User: A tyrosine sits among leucines and phenylalanines at this site on Replication factor A protein 3 from Platyhelminthes. How does a 63-residue minibinder meet that surface?

Target sequence: MDRTIGARFRVTGAMLPNLVGRDVCVVGTVLNVASTGQRVRLRCVDGREIECNLQSQLQTSPENCVAELQGRVRNPQGTELDVTAEPILFSKEASEKFDADLYAQAVQLTAQFDRFYLQPMET

Starting binder: SPLISRFRSILRKMLKTKVMKIFFAAILSDPGATEEQLGLNVDQELSEDQIDSTASKFIKVPA

The two are predicted to dock like this:
């Protein structure tokens, strides 16, 4: 087993239908959390909304905060993510300063360059 | 190379705020890179020259 795993594969919501079964890292704003604390609706940086299934109950209700979720794309429509790592939740202050459009542009451009992420880009 | 120039501009913008510096480091953290290895201190403001130098280190010119 390689002791080094490559950088997280950071994606926008629009990329998800092409990535069924793949491990990805999604950043967005939490819209709501289910009463169980194990399901989160996330607005990705490009505006797409997805449902994220957590392994553990969230202890807080981080509505309107930015979250980074690492998980595997569950369905062919790219609307459900099975989260596999502990969520990274940003404070309200940090979330207010997050520039979603700038992040989305950076991610989209890195998809056009080889070797920032695990996946080769097609040209 | 308009694409590389645009990407460098985006990375420079990310280096100007504390929150976006974290994502700059994360985007460039392909194996082993850390804030220290990238020369970033999220609590320090960078000069324009330091921003340009930092962004340029991490964008490779295509062969």
């Amino acid at each position: 087993m390689d002791r080094t795993i490559g950088a997280r594969f950071r994606v926008t919501g629009a990329m998800l239908p092409n990535l069924v079964g793949r491990d990805v890292c999604v950043v967005g704003t939490v819209l709501n959390v289910a009463s169980t604390g194990q399901r989160v609706r996330l607005r990705c940086v490009d505006g797409r909304e997805i449902e994220c299934n957590l392994q553990s109950q969230l202890q807080t209700s981080p509505e309107n905060c930015v979250a980074e979720l690492q998980g595997r794309v569950r369905n062919p429509q790219g609307t459900e993510l099975d989260v596999t790592a502990e969520p990274i939740l940003f404070s309200k202050e940090a979330s207010e300063k997050f520039d979603a459009d700038l992040y989305a542009q950076a991610v989209q451009l890195t998809a056009q360059f080889d070797r920032f992420y695990l996946q080769p880009m097609e040209t | 190379s308009p694409l590389i120039s645009r990407f460098r501009s985006i990375l420079r913008k990310m280096l100007k705020t504390k929150v976006m510096k974290i994502f700059f480091a994360a985007i460039l953290s392909d194996p082993g890179a850390t804030e220290e290895q990238l020369g970033l201190n999220v609590d320090q403001e960078l000069s324009e020259d330091q921003i340009d130098s930092t962004a340029s280190k991490f964008i490779k010119v295509p062969a």

Reply: That tyrosine is the target's Y103, and binder helix 2 meets it with M20, F23 and I27. Binder helix 1 lies along the target's helical face from L102 to F113. All the structures and effects here are computed from predictions of the interface, not measured. Each mutant is compared with the parent sequence, meaning the best design up to that point.

User: What does A26R do in binder helix 2?

Reply: The modelled interaction gets stronger. Alanine only grazes the target's R10, whereas arginine forms a salt bridge with target E68 and a backbone hydrogen bond with R10. These gains plausibly outweigh the cost of placing a positive charge near R10. A26R is carried forward.

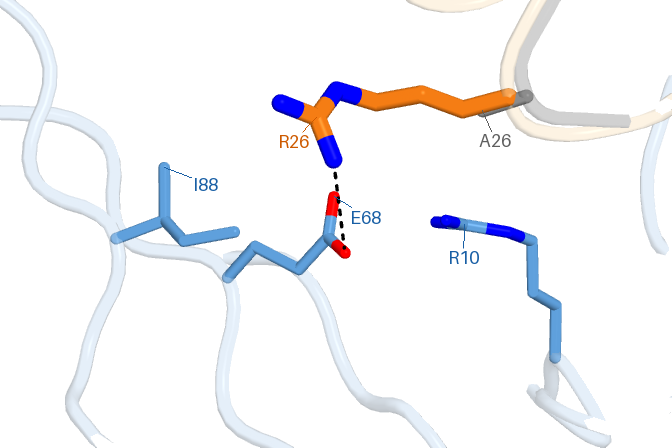
A26R, with the old side chain in gray, the new one in orange, and target R10, E68 and I88 in blue. Here and below, any dashes link polar atoms that lie close in one sampled model; the text counts only contacts that most of the models share.

User: And A63Q, at the binder's C-terminus?

Reply: It leaves the modelled interaction about the same. Neither residue keeps a steady contact with the target. Binder R6 picks up target L109 and binder F7 picks up A106, without evident benefit, so A63 stays.

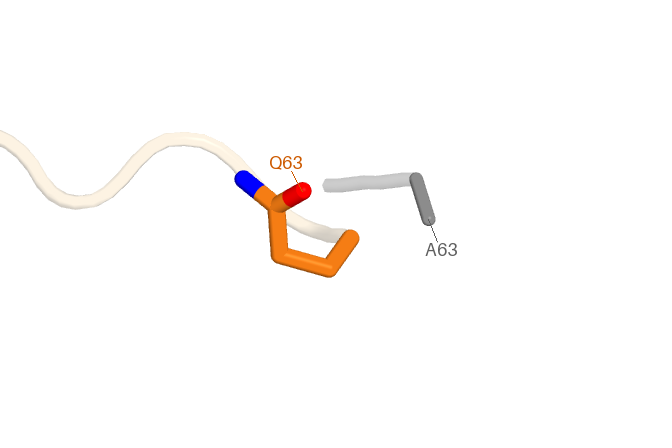
A63Q, with no target residue close enough to draw.

User: What about I10V in helix 1 together with P31F in helix 2?

Reply: Together they strengthen the modelled interaction, and both join the parent sequence. Valine touches the same target residues as isoleucine: L102, Q105, A106 and L109. At position 31, proline lies against target A7, while phenylalanine reaches T110. Elsewhere, binder D30 gains a hydrogen bond to the backbone of target R8, and binder R6 and F58 meet target L109 and L118, respectively. The ring may supply useful nonpolar surface, but this mutant cannot separate the substitutions.

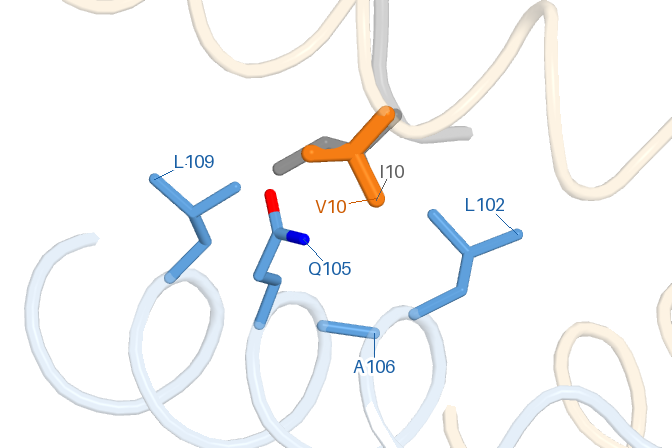
I10V beside target L102, Q105, A106 and L109.

User: How does A63Q fare in this parent sequence?

Reply: Again the modelled interaction holds level. The terminal residue has no lasting target contact as either alanine or glutamine, and the substitution is left out.

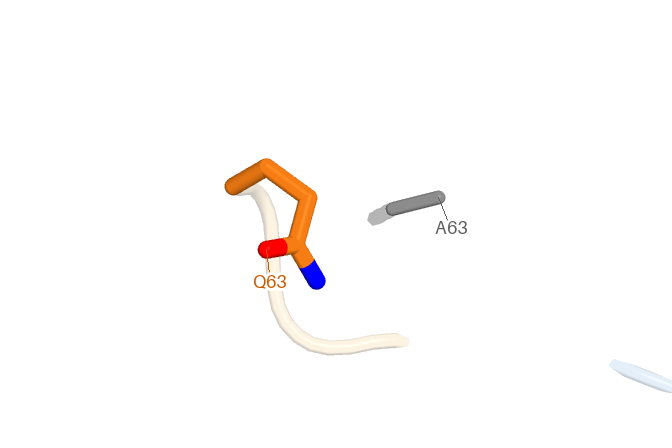
A63Q, with the old binder laid onto the new pose and no target residue near enough to draw.

User: What happens with P62L in helix 3?

Reply: The modelled interaction becomes much stronger. Proline rests against target Y117, whereas leucine meets F113, which binder helix 1 also touches. Binder V19 gains contact with target F98, and binder F58 loses L118. Leucine may complete a hydrophobic cluster around F113, and it also generally suits a helix better than proline does. P62L is kept.

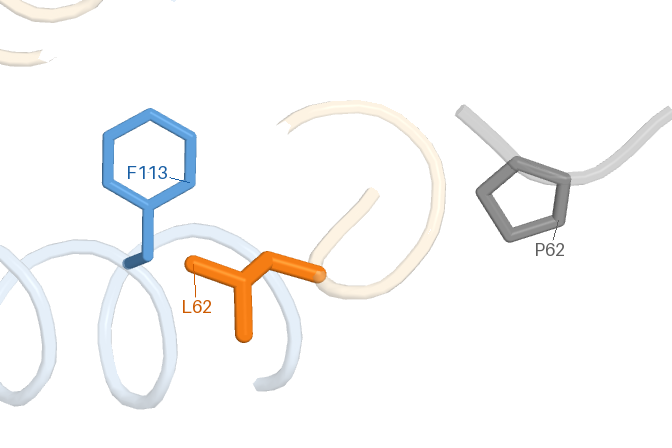
P62L and target F113, with the old binder laid onto the new pose.

User: And I4D in helix 1?

Reply: There is little change in the modelled interaction. Isoleucine sits against target F113, while aspartate only brushes it. Other binder residues, including F7 and L62, may cover that ring well enough. The parent sequence retains I4.

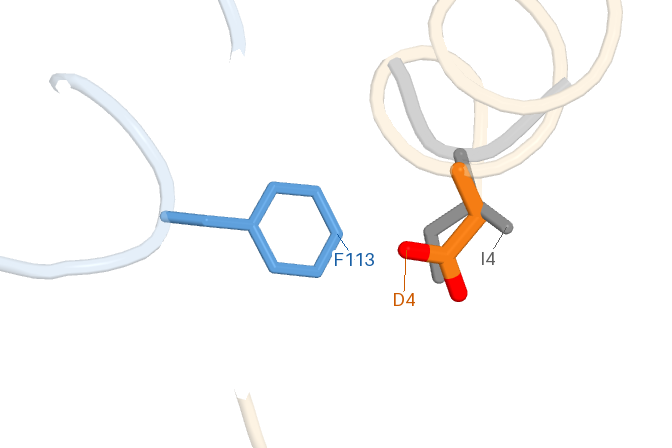
I4D beside target F113.

User: What do I59L and V61E do together in helix 3?

Reply: The modelled interaction stays about as strong. Neither position steadily touches the target before or after. Binder D30 gains packing against target R10, while binder I27 loses Y103. Neither substitution is kept.

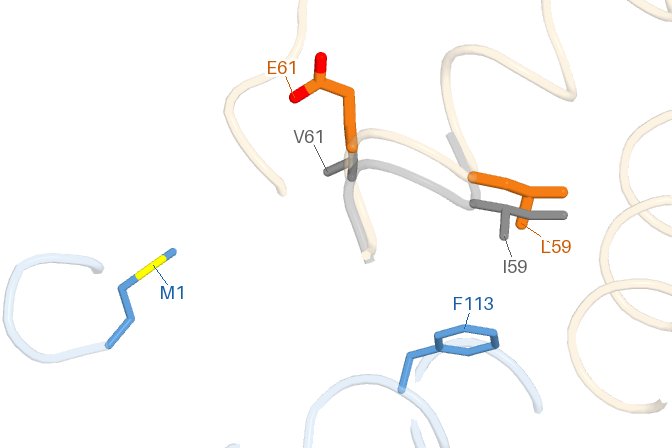
V61E and I59L, with target M1 and F113.

User: How about K13Y in helix 1?

Reply: It makes no appreciable difference to the modelled interaction. Both side chains lean on target L102, so the carbon stretch of lysine probably supplies what an aromatic ring would. K13 stays.

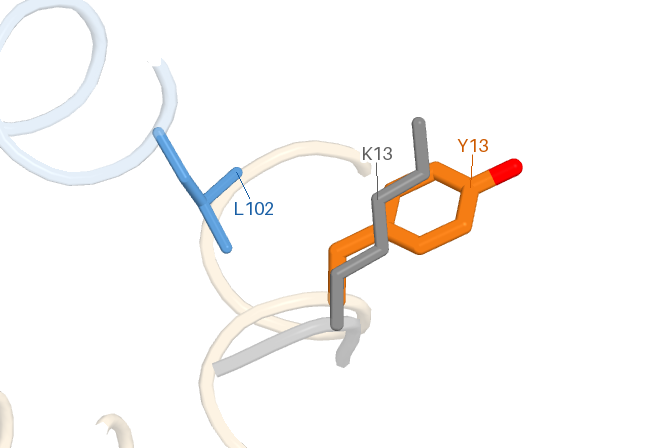
K13Y next to target L102.

User: What follows from the binder substitution S29A?

Reply: The modelled interaction is essentially unchanged. Serine makes a hydrogen bond to target R8, and alanine has no persistent contact. Such a bond may be worth little when water can satisfy both partners instead. S29 remains.

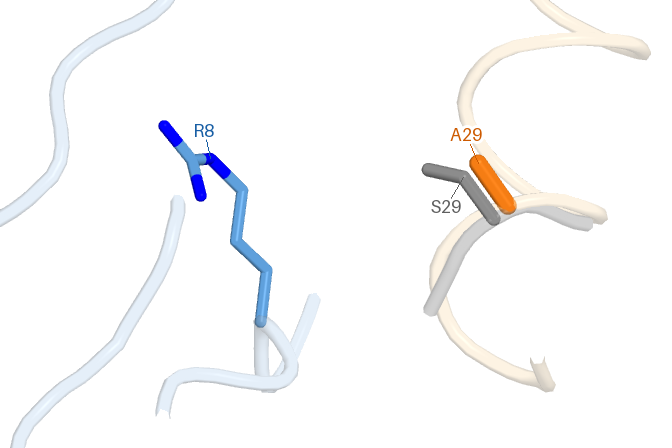
S29A near target R8.

User: And its neighbor, D30Y?

Reply: This mutant weakens the modelled interaction. Aspartate lies against target R8 and forms salt bridges with R8 and R10. Tyrosine touches A7, R8 and F9 but has no negative charge to offer those arginines. The new packing apparently fails to replace the charge pairing, so D30 stays.

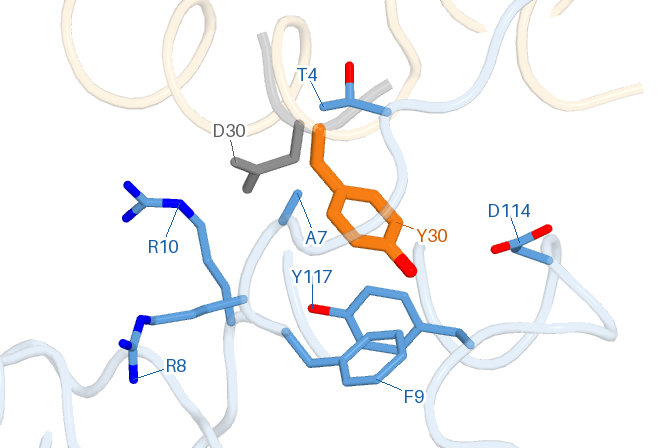
D30Y among target residues including A7, R8, F9 and R10.

User: What about F23S with R26N, both in helix 2?

Reply: The modelled interaction comes out about even. Phenylalanine contacts target V27, F90, F98 and Y103, of which serine keeps only Y103. Asparagine gives up the E68 salt bridge, but it also removes a positive charge near target R8 and R10, and it meets R10 through packing and a backbone hydrogen bond. Binder D30 trades its R10 salt bridge for packing and a hydrogen bond to that residue's backbone. Gains may offset losses, though neither substitution is isolated. The parent sequence stands.

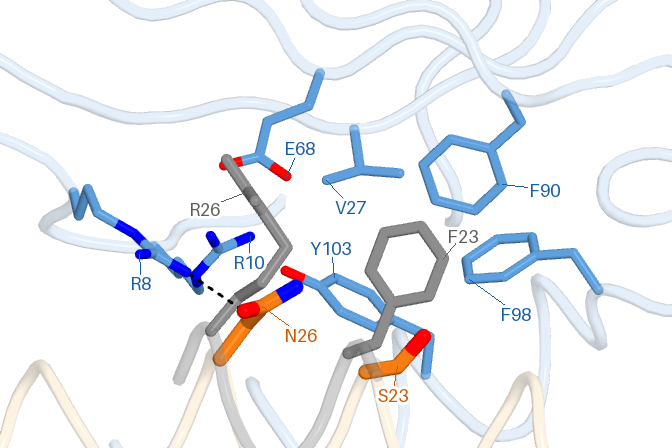
R26N and F23S, with target R8, R10, V27, E68, F90, F98 and Y103.

User: How does F7N in helix 1 do alongside M20Y in helix 2?

Reply: The modelled interaction gets far weaker. In the parent sequence, F7 touches target L109, T110 and F113, and M20 touches F98, D99, L102 and Y103. The mutant cannot be placed reliably on the target, so there are no new contacts to interpret. A polar asparagine may suit its hydrophobic surroundings poorly, or a rigid tyrosine may crowd the space that flexible methionine fills. Either or both could be responsible, and neither is kept.

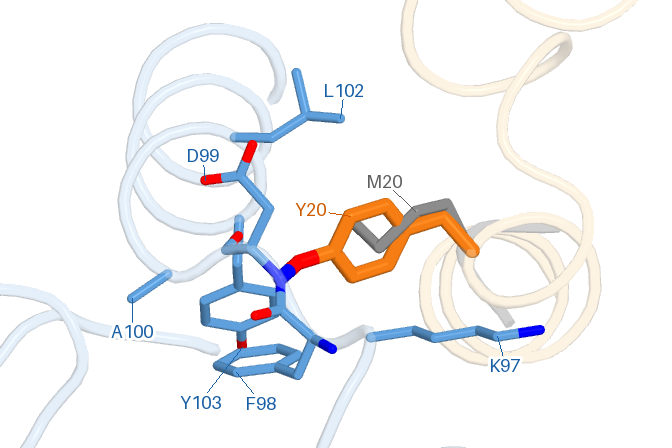
M20Y with target K97, F98, D99, A100, L102 and Y103.

User: What does F31M do in helix 2?

Reply: A weaker modelled interaction results. Both residues touch target T110, so the contacts alone do not explain it. A broad, rigid ring may cover that spot better than a flexible chain. F31 is retained.

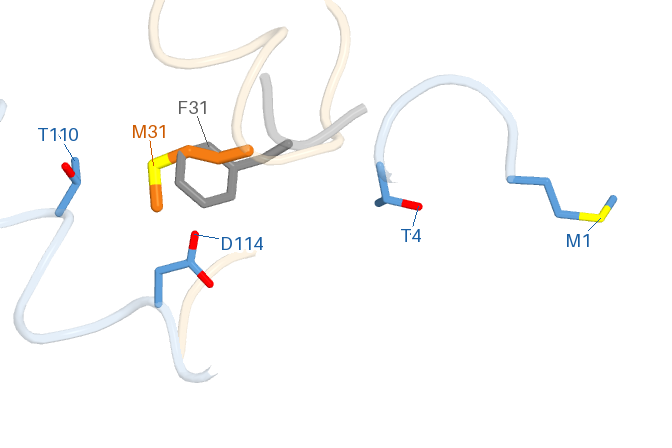
F31M with target M1, T4, T110 and D114.

User: And the same exchange earlier in that helix, F23M?

Reply: Here the modelled interaction holds steady. Methionine keeps target F90, F98 and Y103 while losing V27, and binder R26 no longer sits close to the like charges of target R8 and R10. An aromatic ring seems dispensable here, but with no gain from replacing it, F23 stays.

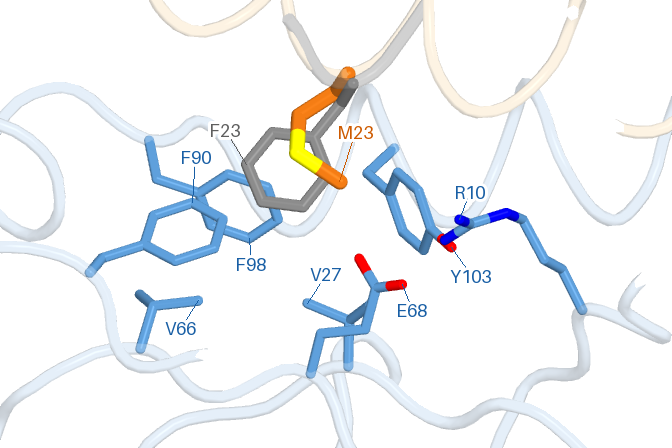
F23M among target residues including V27, F90, F98 and Y103.

User: What is the effect of R26W in the binder?

Reply: The modelled interaction weakens. Tryptophan spreads over target R10, E68, I88 and F90 and removes the like charge near R8 and R10, but it loses the E68 salt bridge. The mutant containing N26 also lacks that bridge and holds level, so the loss may not be the whole explanation. A bulky, mostly nonpolar ring may suit this charged patch poorly. R26 stays.

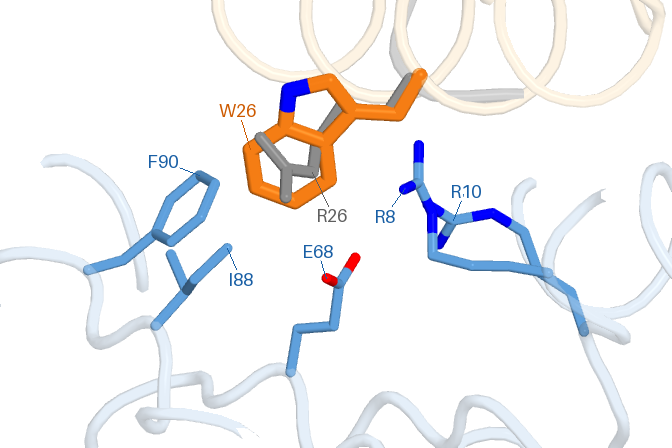
R26W with target R8, R10, E68, I88 and F90.

User: How about I27W, next along helix 2?

Reply: It also makes the modelled interaction weaker. Isoleucine touches target Y103, and tryptophan extends to R10, A106, V107 and T110 as well. Binder M14 loses target A106, hinting that the large ring disturbs neighboring packing. Touching more of the target need not mean fitting it better, and I27 remains.

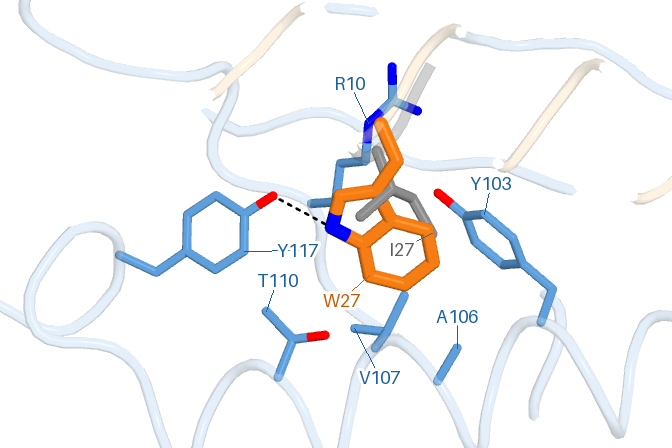
I27W with target R10, Y103, A106, V107, T110 and Y117.

User: What happens with F7L in helix 1?

Reply: The modelled interaction grows stronger, and F7L is kept. Leucine meets the same target residues as phenylalanine, L109, T110 and F113, while binder F58 gains contact with T110. The smaller side chain, still hydrophobic, may fit more comfortably and let helix 3 settle against the target.

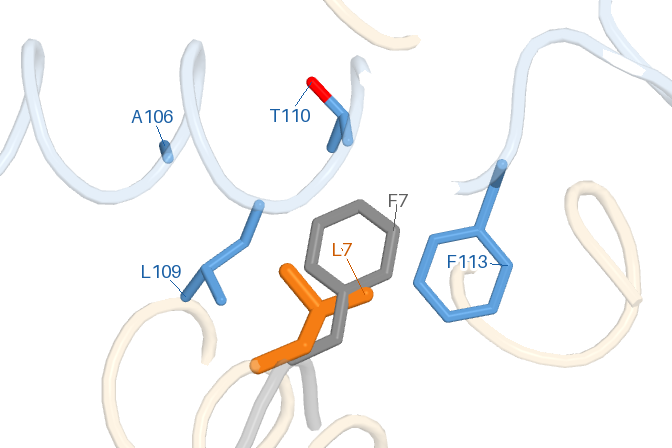
F7L beside target A106, L109, T110 and F113.

User: Which design ranks highest overall?

Reply: The one carrying F7L, I10V, A26R, P31F and P62L. Its modelled interaction is far stronger than the starting binder's, and its interface is predicted with confidence.

Final binder: SPLISRLRSVLRKMLKTKVMKIFFARILSDFGATEEQLGLNVDQELSEDQIDSTASKFIKVLA

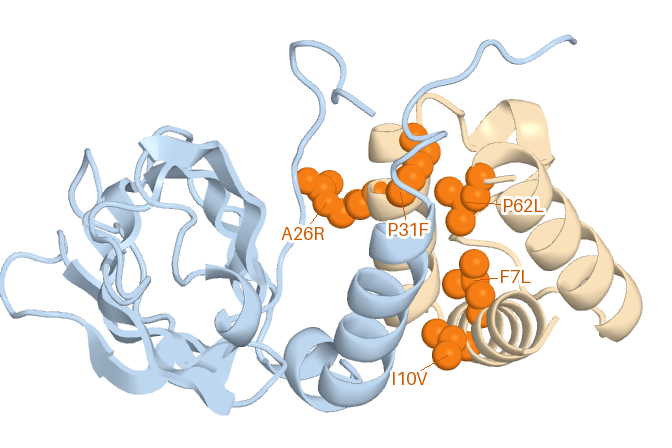
The whole final complex, with the target in pale blue, the binder in pale orange and side chains that differ from the start as orange spheres.

User: So what does this target want from a binder?

Reply: The predictions favor well-fitted hydrophobic side chains around target L109, T110 and F113: leucine at binder positions 7 and 62, and phenylalanine over methionine at 31. Binder V10, M14, V19, M20, F23 and I27 continue that surface across target F98, L102, Y103 and A106, although their individual worth is less certain. At the charged patch, the predictions favor aspartate at binder position 30, facing target R8 and R10, and arginine over alanine or tryptophan at 26, within reach of target E68.

Binder positions 4, 13, 23, 29, 59, 61 and 63 tolerate the substitutions tried, with no predicted gain. The changes to avoid, on these predictions, are tryptophan at 26 or 27, tyrosine at 30, and especially the combination of asparagine at 7 with tyrosine at 20.